Binder design against an archaeal DUF1320 protein

The target is a DUF1320 domain-containing protein from a Nitrososphaeria archaeon.

Target sequence: MYGSVEEVKVRLGMDVNDPTHDRTIVSFIEEADALIDAVLEANGIRTPLEDPPGRVRKLSSTIASLLFVAWRSQRRDDVVTYLRSVREELRAFAEDLRSRAGIELTGETD

Starting binder sequence: SNKEMIKILESIIDELEDMIDDATEDYKKTKDKKIKKQAKKMIKGFESLIDIFKDIKEELKKEQ

This is the structural model for those sequences.
């Protein structure tokens, strides 16, 4: 898990000692991490990152914060549906690259 | 609210731009082909995410 429940709470102005939304926030961090991983894998980077840089950890928490606000605003389905569609395309692309595994995995343009 | 989501999206885009700047600097500094290749891959990935979050932001702005 790249992001943290505490960081999401701080960003959203929640009481960090109030556990009411902890399981929901964890679920959104997992969705954020899945998106980050899909992008990295589509570009030939192994995931999960075992020691993610601080910027990746922060990005995970910021995306999870977006998902929480979308859920609270009854907009989760719009936002999640779009992000899930993109994640599925990236995952399919990464799987196609692996089917060609003996040929070449490149990080070139496009 | 759309305004709250737009603010968070702007933060996400800024964070991605910072990560691209860091990776670009790594690309310029190193002569190691392996590190250059990884930096280029990360830049492409982060640029793709920026496009995605910009699309969401623009859709939310159209509703307001």
């Amino acid at each position: 898990m790249y992001g943290s429940v505490e960081e999401v709470k701080v960003r959203l102005g929640m009481d960090v000692n109030d556990p009411t939304h902890d399981r929901t926030i964890v679920s959104f961090i997992e969705e954020a991490d899945a998106l980050i991983d899909a992008v990295l894998e589509a570009n030939g980077i192994r995931t999960p990152l075992e020691d993610p840089p601080g910027r990746v950890r922060k990005l995970s928490s910021t995306i999870a914060s977006l998902l929480f606000v979308a859920w609270r605003s009854q907009r989760r389905d719009d936002v999640v549906t779009y992000l899930r569609s993109v994640r599925e395309e990236l995952r399919a692309f990464a799987e196609d690259l692996r089917s060609r595994a003996g040929i070449e995995l490149t990080g070139e343009t496009d | 609210s759309n305004k709250e989501m737009i603010k968070i999206l702007e933060s996400i885009i800024d964070e991605l731009e910072d990560m691209i700047d860091d990776a670009t600097e790594d690309y310029k500094k190193t002569k190691d082909k392996k590190i250059k290749k990884q930096a280029k891959k990360m830049i492409k990935g982060f640029e793709s995410l920026i496009d995605i979050f910009k699309d969401i932001k623009e859709e939310l702005k159209k509703e307001q």

All structures and changes in binding described here are computed predictions, with no confirmation by experiment.

What does D22E/K41I do to the starting minibinder, which serves as the first reference? Binder Asp22 packs against target Arg55 and forms a salt bridge with it, while binder Lys41 rests on target Ile45. The modelled interaction gets much weaker. Glu22 keeps the bridge without the packing, Ile41 shifts to target Asn43, and binder Phe53 loses target Leu35. The helices may sit less snugly, though either substitution could be responsible.

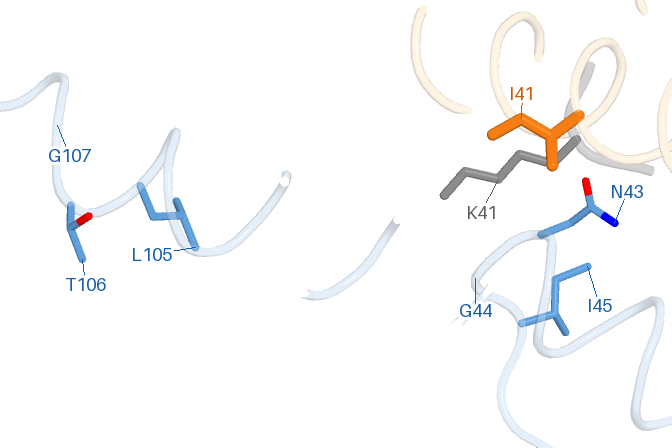
K41I is shown with the old side chain in gray, the new one in orange, and target residues including Asn43, Gly44 and Ile45 in blue. The close-ups each come from a single predicted structure, whose polar contacts are dashed; the text follows the consensus of the predictions, so the two can differ.

How does E4D/L16M/I52L compare? Binder Glu4 touches target Val69 and pairs with Arg72, while binder Leu16 and Ile52 meet target Leu59 and Val86, respectively. This variant is a poorer predicted binder. Met16 keeps its contact and Leu52 adds target Tyr82 and Leu83, but the shorter Asp4 loses the salt bridge and only grazes Val69, a possible source of the cost.

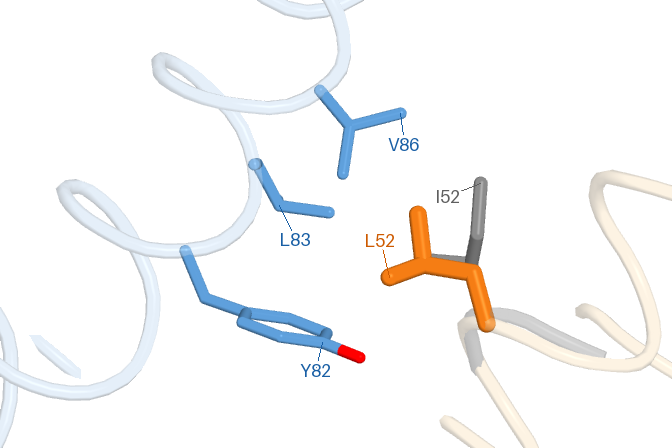
I52L is shown with target Tyr82, Leu83 and Val86.

What follows from I12F/K41E/E63A? Binder Ile12 nestles among target Thr62, Ile63 and Leu66, binder Lys41 touches target Ile45, and binder Glu63 pairs with target Arg75. The combination is predicted to destabilize the complex greatly. No reliable binding arrangement emerges, so new contacts are unknown. A phenyl ring may be too bulky at 12, but the charge changes could also matter.

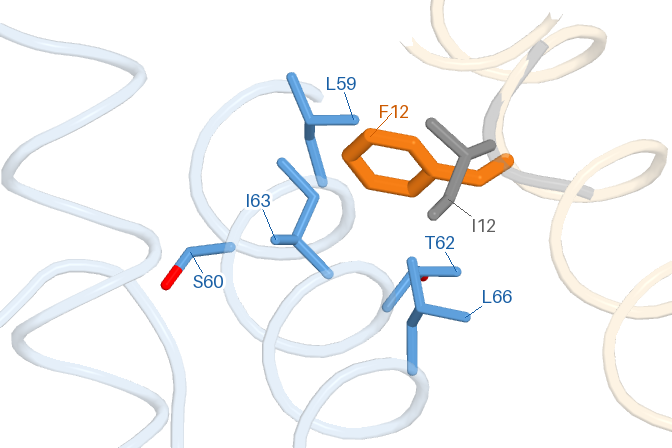
I12F is overlaid on the reference pose, near target Leu59, Thr62, Ile63 and Leu66.

What about L16K/K44S? Binder Leu16 lies against target Leu59, and binder Lys44 only brushes target Asn43. The variant is a far poorer predicted binder, with no dependable placement. Lysine at 16 is the likelier cause, since it would bring a charge onto a hydrophobic surface near the positive target residues Arg55 and Lys58.

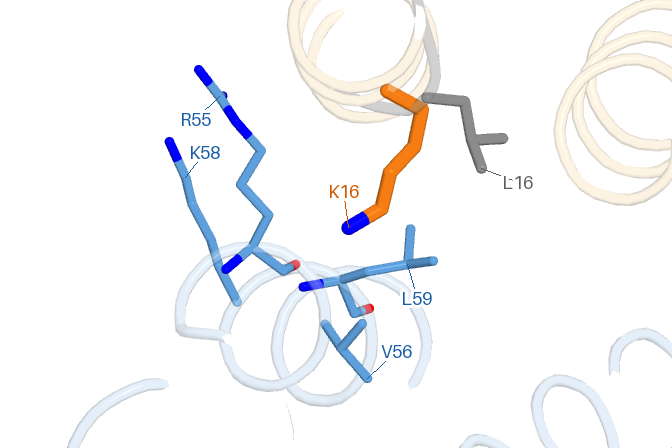
L16K is overlaid on the reference pose, beside target Arg55, Val56, Lys58 and Leu59.

How does the complex respond to I8L/D18Y/F53V? Binder Ile8 covers target Leu66 and Val69, binder Asp18 pairs with target Arg55, and binder Phe53 contacts target Leu35, Ile63 and Leu66. The modelled interaction gets far weaker, and the binder's position becomes uncertain. Tyrosine cannot make the salt bridge, and valine probably leaves a hole where the ring sat, either of which could mask the effect of Leu8.

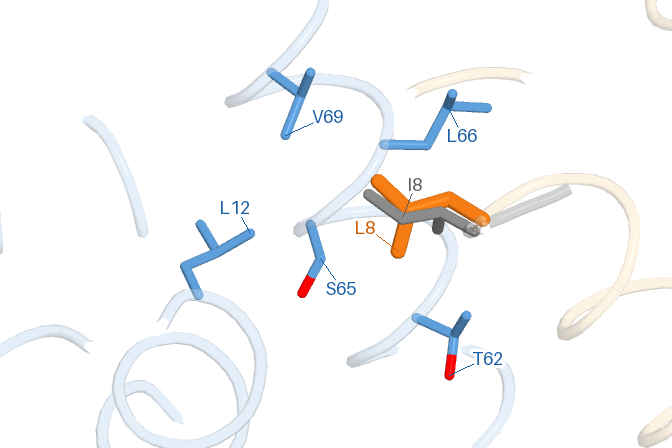
I8L is shown near target Ser65, Leu66 and Val69.

What is the effect of I8V/G45E? Binder Ile8 sits on target Leu66 and Val69, while binder Gly45 hardly reaches target Val39 and Asn43. The pair is predicted to be strongly destabilizing, and no convincing complex forms. Valine offers less hydrophobic surface, and glutamate may force a long, charged side chain into a tight space.

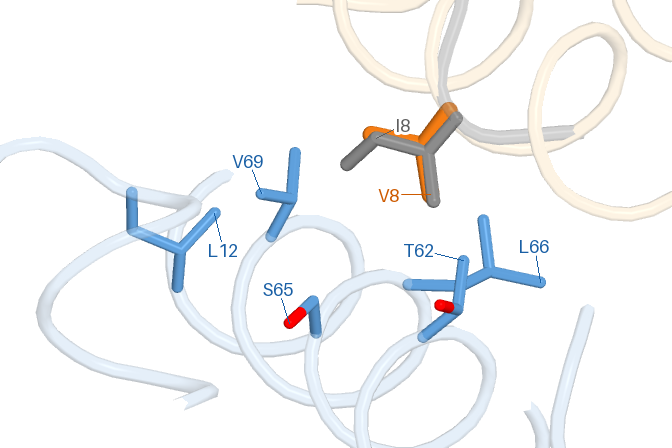
I8V is overlaid on the reference pose, near target Ser65, Leu66 and Val69.

Where does E15L/L49F/I56N lead? Binder Glu15 pairs with target Arg11, packs against Lys58 and Thr62, and hydrogen-bonds to Thr62. Binder Leu49 meets target Leu35 and Val39, and binder Ile56 meets target Tyr82 and Leu83. The result is a much poorer predicted binder that cannot be placed reliably. Each substitution is suspect: Leu15 gives up polar bonds, Phe49 adds bulk, and Asn56 brings an amide to a hydrophobic patch.

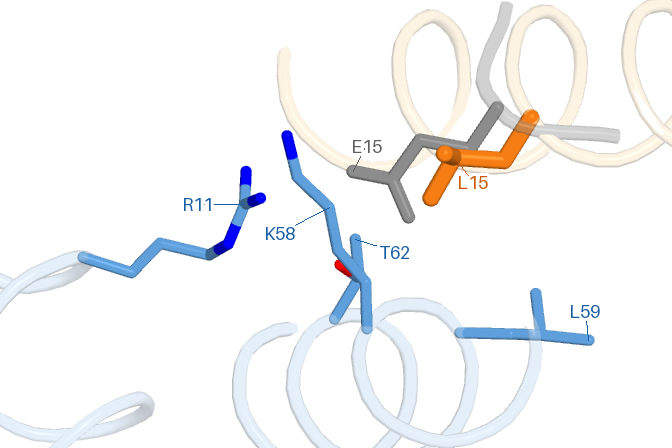
E15L is shown with target Arg11, Lys58, Leu59 and Thr62.

What happens with G45A/D55E? Binder Gly45 makes only slight contact with target Val39 and Asn43, and binder Asp55 hydrogen-bonds to target Tyr82. The modelled interaction gets much stronger, and this variant becomes the reference. Ala45 now packs against target Val39, Leu40 and Asn43, while Glu55 keeps the hydrogen bond. The added methyl group probably fills a small hollow. Both new residues also favor helices more than the old ones, so the credit may be shared.

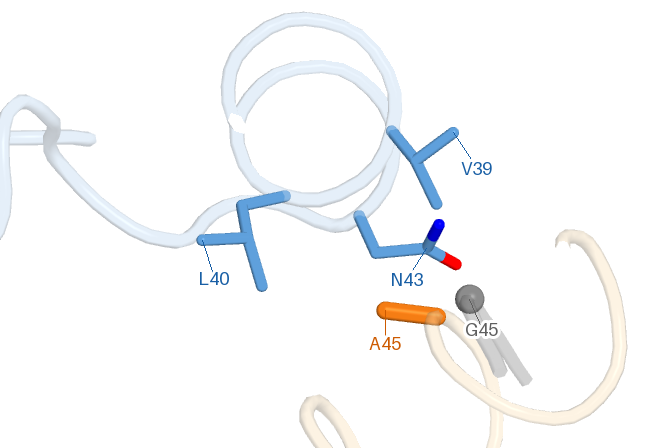
G45A is shown with target Val39, Leu40 and Asn43.

How does I8L/M19L/Q38N fare? Binder Ile8 contacts target Leu66 and Val69, binder Met19 spans target Arg55, Val56 and Leu59, and binder Gln38 grazes target Ile45. It is a better predicted binder and takes over as the reference. Leu8 adds target Ser65, Leu19 packs only on Arg55 in this model, and Asn38 stays marginal. A closer fit at 8 may explain the gain, which suggests that D18Y or F53V drove the earlier loss with I8L.

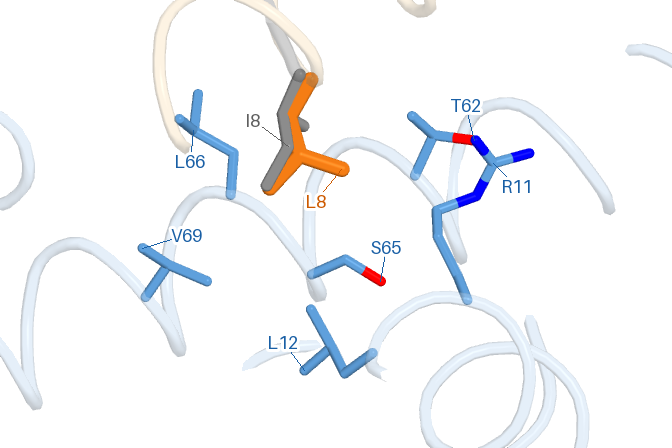
I8L is shown with target residues including Arg11, Ser65, Leu66 and Val69.

What comes of N38W/I52M/E63Y? Binder Asn38 skims target Ile45, binder Ile52 touches target Val86, and binder Glu63 now pairs with target Arg76, close to the like-charged Asp78. These substitutions are predicted to destabilize the complex. Trp38 remains peripheral, Met52 adds target Leu35, Tyr82 and Leu83, and Tyr63 finds no lasting partner. The lost salt bridge may be responsible. As with Leu52, wider contact at 52 does not ensure a gain.

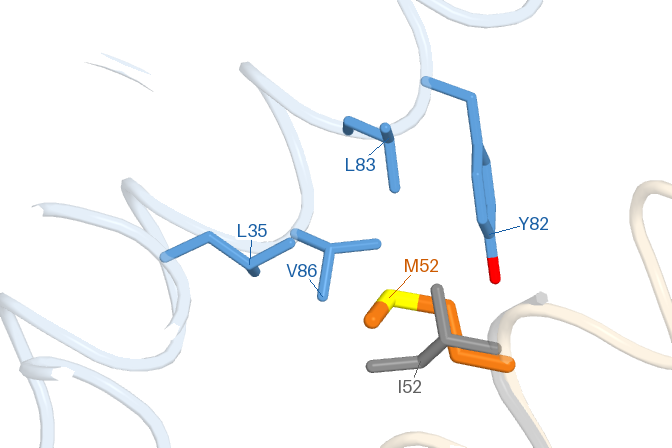
I52M is shown with target Leu35, Tyr82, Leu83 and Val86.

What does L9N/E15H/L49I do? Binder Leu9 touches target Leu66, binder Glu15 engages target Arg11, Lys58, Leu59 and Thr62, and binder Leu49 lies on target Leu35 and Val39. The modelled interaction weakens sharply, leaving no trustworthy arrangement. Polar Asn9, a ring at 15 or the different branching of Ile49 could each disturb the fit.

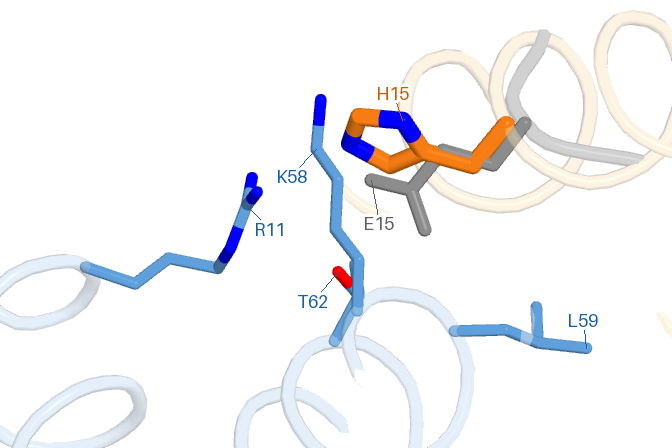
E15H is overlaid on the reference pose, beside target Arg11, Lys58, Leu59 and Thr62.

How does I12R/K41E measure up? Binder Ile12 fits against target Thr62, Ile63 and Leu66, and binder Lys41 against target Ile45. It is a far poorer predicted binder, and the model cannot settle on a position for it. Arginine would probably bury a charge in a largely hydrophobic site, although the charge reversal at 41 may contribute.

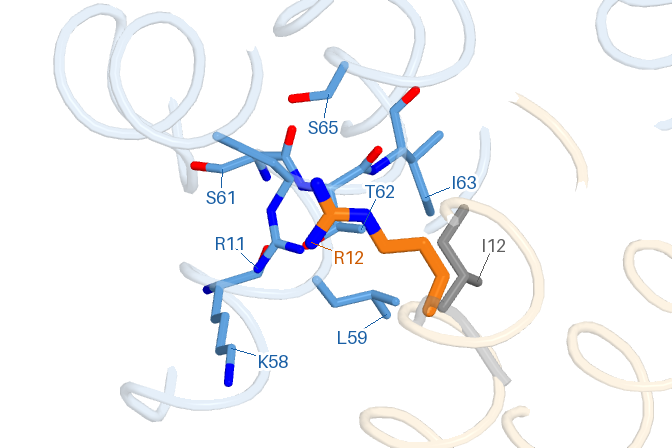
I12R is overlaid on the reference pose, among target residues including Leu59, Thr62 and Ile63.

And M5Y/K41E? Binder Met5 stretches across target Leu66, Val69, Ala70 and Arg76, while binder Lys41 contacts target Ile45. The predicted destabilization is large. Tyr5 gains a hydrogen bond to target Ser73 but loses Leu66, and Glu41 still touches Ile45. The rigid ring may fit less well than flexible methionine. Glu41 is also suspect, since it has now appeared in several heavy losses, though never alone.

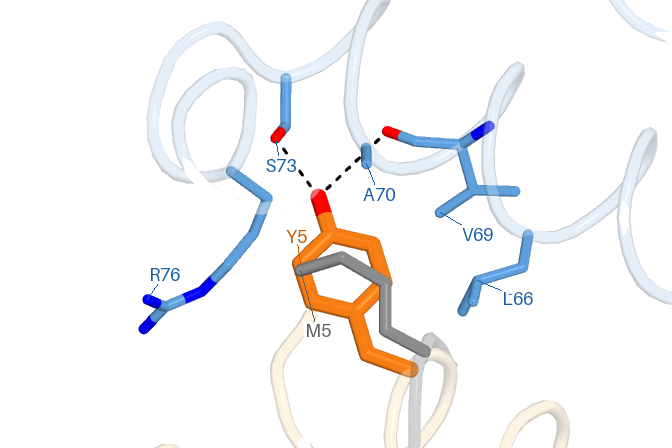
M5Y is shown with target Leu66, Val69, Ala70, Ser73 and Arg76.

What is the outcome of L9A/D18E/K41R? Binder Leu9 meets target Leu66, binder Asp18 packs and pairs with target Arg55, and binder Lys41 rests on target Ile45. The modelled interaction stays about the same, and the reference is kept. Ala9 loses steady contact, while Glu18 preserves the Arg55 interactions. Arg41 adds target Asn43, Gly44 and Leu105, hydrogen-bonding to the backbones of the latter two. Gains at 41 may offset a loss at 9, or both may be minor.

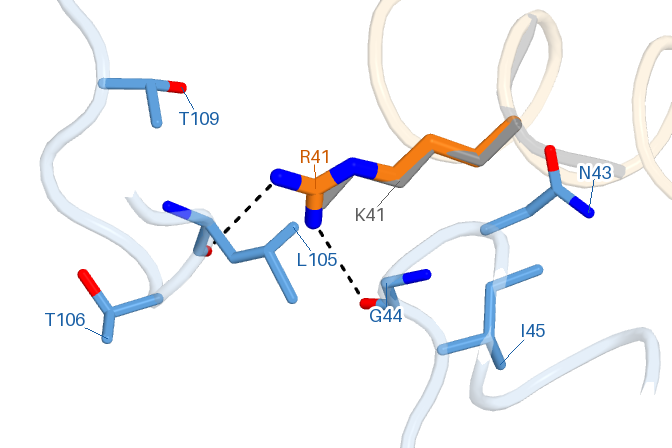
K41R is shown with target residues including Asn43, Gly44, Ile45 and Leu105.

What results from I12L/E15Y/K41N? Binder Ile12 contacts target Thr62, Ile63 and Leu66, binder Glu15 bonds with target Arg11 and Thr62, and binder Lys41 touches target Ile45. The variant is predicted to destabilize the complex severely and yields no credible pose. Even leucine may be the wrong shape at 12, but a bulky Tyr15 or a short, neutral Asn41 could equally be the cause.

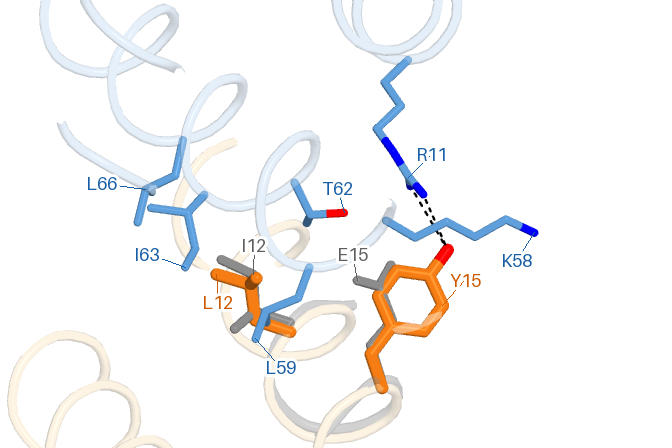
E15Y and I12L are shown with target Arg11, Lys58, Leu59, Thr62, Ile63 and Leu66.

How does E15N/K37L/K44R turn out? Binder Glu15 bonds with target Arg11 and Thr62 and packs along Lys58 and Leu59. Binder Lys37 has no regular partner, and binder Lys44 grazes target Asn43. Predicted binding is essentially unchanged, so the reference stands. Asn15 keeps Lys58 and Leu59 and hydrogen-bonds to the target's Arg55 backbone, Leu37 reaches target Asp110, and Arg44 stays marginal. The salt bridge at 15 thus seems dispensable when a small polar residue finds another bond.

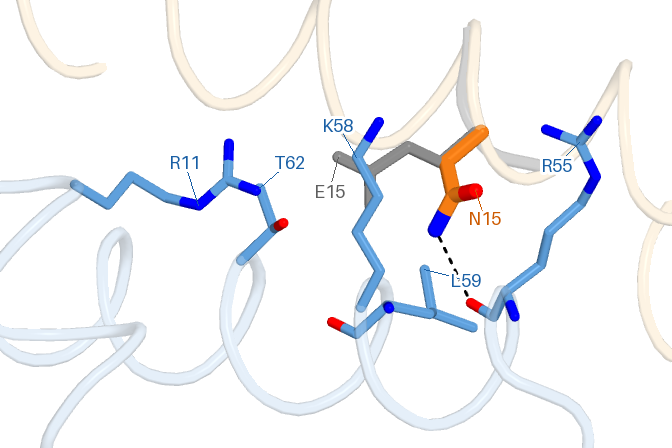
E15N is shown with target Arg11, Arg55, Lys58, Leu59 and Thr62.

What about E4K/S11E/D18E? Binder Glu4 now touches only target Val69, binder Ser11 scarcely reaches target Thr62, and binder Asp18 packs and pairs with target Arg55. The set is predicted to stabilize the complex and becomes the reference. Lys4 and Glu18 keep the existing contacts, Glu11 forms a salt bridge with target Arg11, and binder Glu63 no longer lies close to target Asp78. The new bridge is a plausible cause, especially as D18E already appeared in a variant with no net gain.

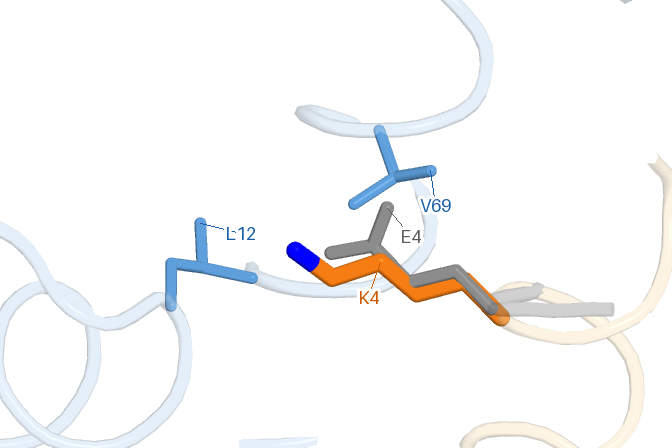
E4K is shown with target Leu12 and Val69.

What is the effect of I12Y/K44T/F53K? Binder Ile12 sits on target Thr62, Ile63 and Leu66, binder Lys44 brushes target Asn43, and binder Phe53 contacts target Leu35, Ile63, Leu66 and Leu83. The modelled interaction gets far weaker, with no well-defined placement. Tyr12 probably crowds its site, and Lys53 would put a charge in the middle of the hydrophobic surface.

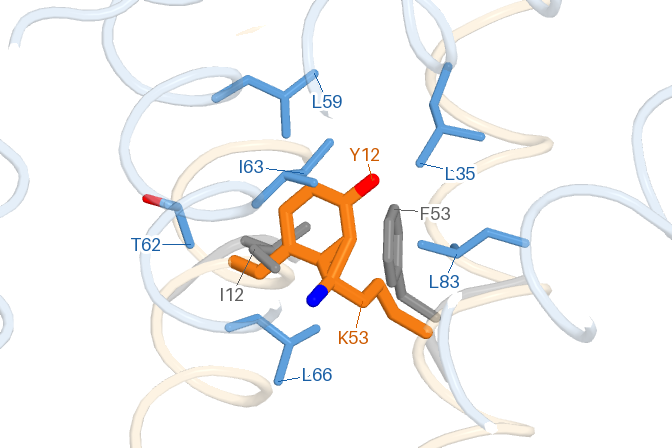
I12Y and F53K are shown with target Leu35, Leu59, Thr62, Ile63, Leu66 and Leu83.

How does L19M/A45G, which restores two starting residues, compare? In this reference, binder Leu19 covers target Arg55, Val56 and Leu59, and binder Ala45 packs against target Val39, Leu40 and Asn43. The variant is a much poorer predicted binder. Met19 keeps the same partners, but Gly45 loses Leu40 and hardly touches the others, and binder Leu8 slips off target Arg11. This mirrors the gain with G45A/D55E and points to the alanine methyl group, although neither variant changes it alone.

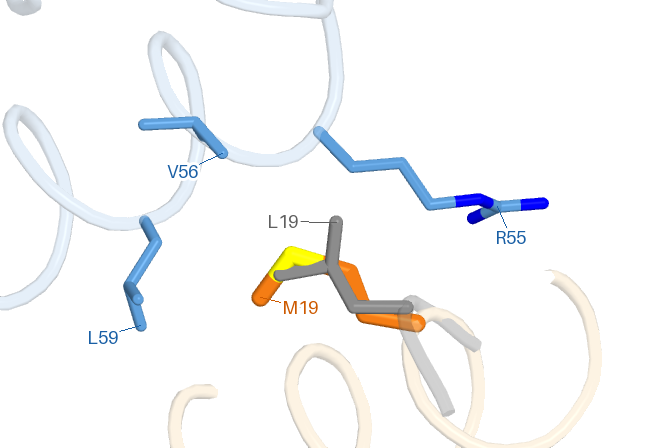
L19M is shown with target Arg55, Val56 and Leu59.

The best design overall carries E4K/I8L/S11E/D18E/M19L/Q38N/G45A/D55E. It is a far better predicted binder than the starting design, and its interface is modelled with confidence.

Final binder sequence: SNKKMIKLLEEIIDELEELIDDATEDYKKTKDKKIKKNAKKMIKAFESLIDIFKEIKEELKKEQ

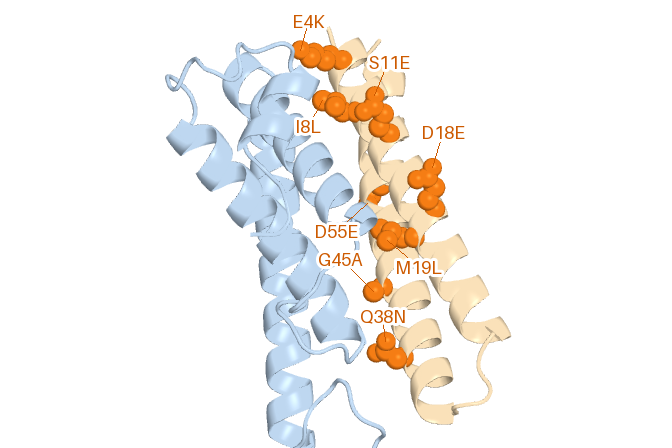
The whole final complex is shown with the target in pale blue, the binder in pale orange, and side chains that differ from the start as orange spheres.

For this target, the predictions favor closely fitted hydrophobic side chains on both binder helices. On the first, Met5, Leu8, Ile12, Leu16 and Leu19 cover the target surface from Val56 and Leu59 to Leu66 and Val69. On the second, Leu49, Ile52, Phe53 and Ile56 meet target Leu35, Val39, Ile63, Tyr82, Leu83 and Val86. The best-supported single choice is alanine at binder position 45, where a methyl group appears to fit against target Val39, Leu40 and Asn43.

Around this core, the predictions favor acidic binder residues facing target arginines: Glu11 with Arg11, Glu18 and Asp22 with Arg55, and Glu63 with Arg76. Binder Glu55 supplies a hydrogen bond to target Tyr82. Binder position 15 appears to suit glutamate or asparagine, and position 41 a long, positive lysine or arginine.

The predictions argue against replacing binder Ile12, placing charges at 16 or 53, shrinking Phe53, using leucine or rings at 15, using glutamate at 41, or using glycine or glutamate at 45. Because substitutions always come in groups, these cautions are inferences about individual positions.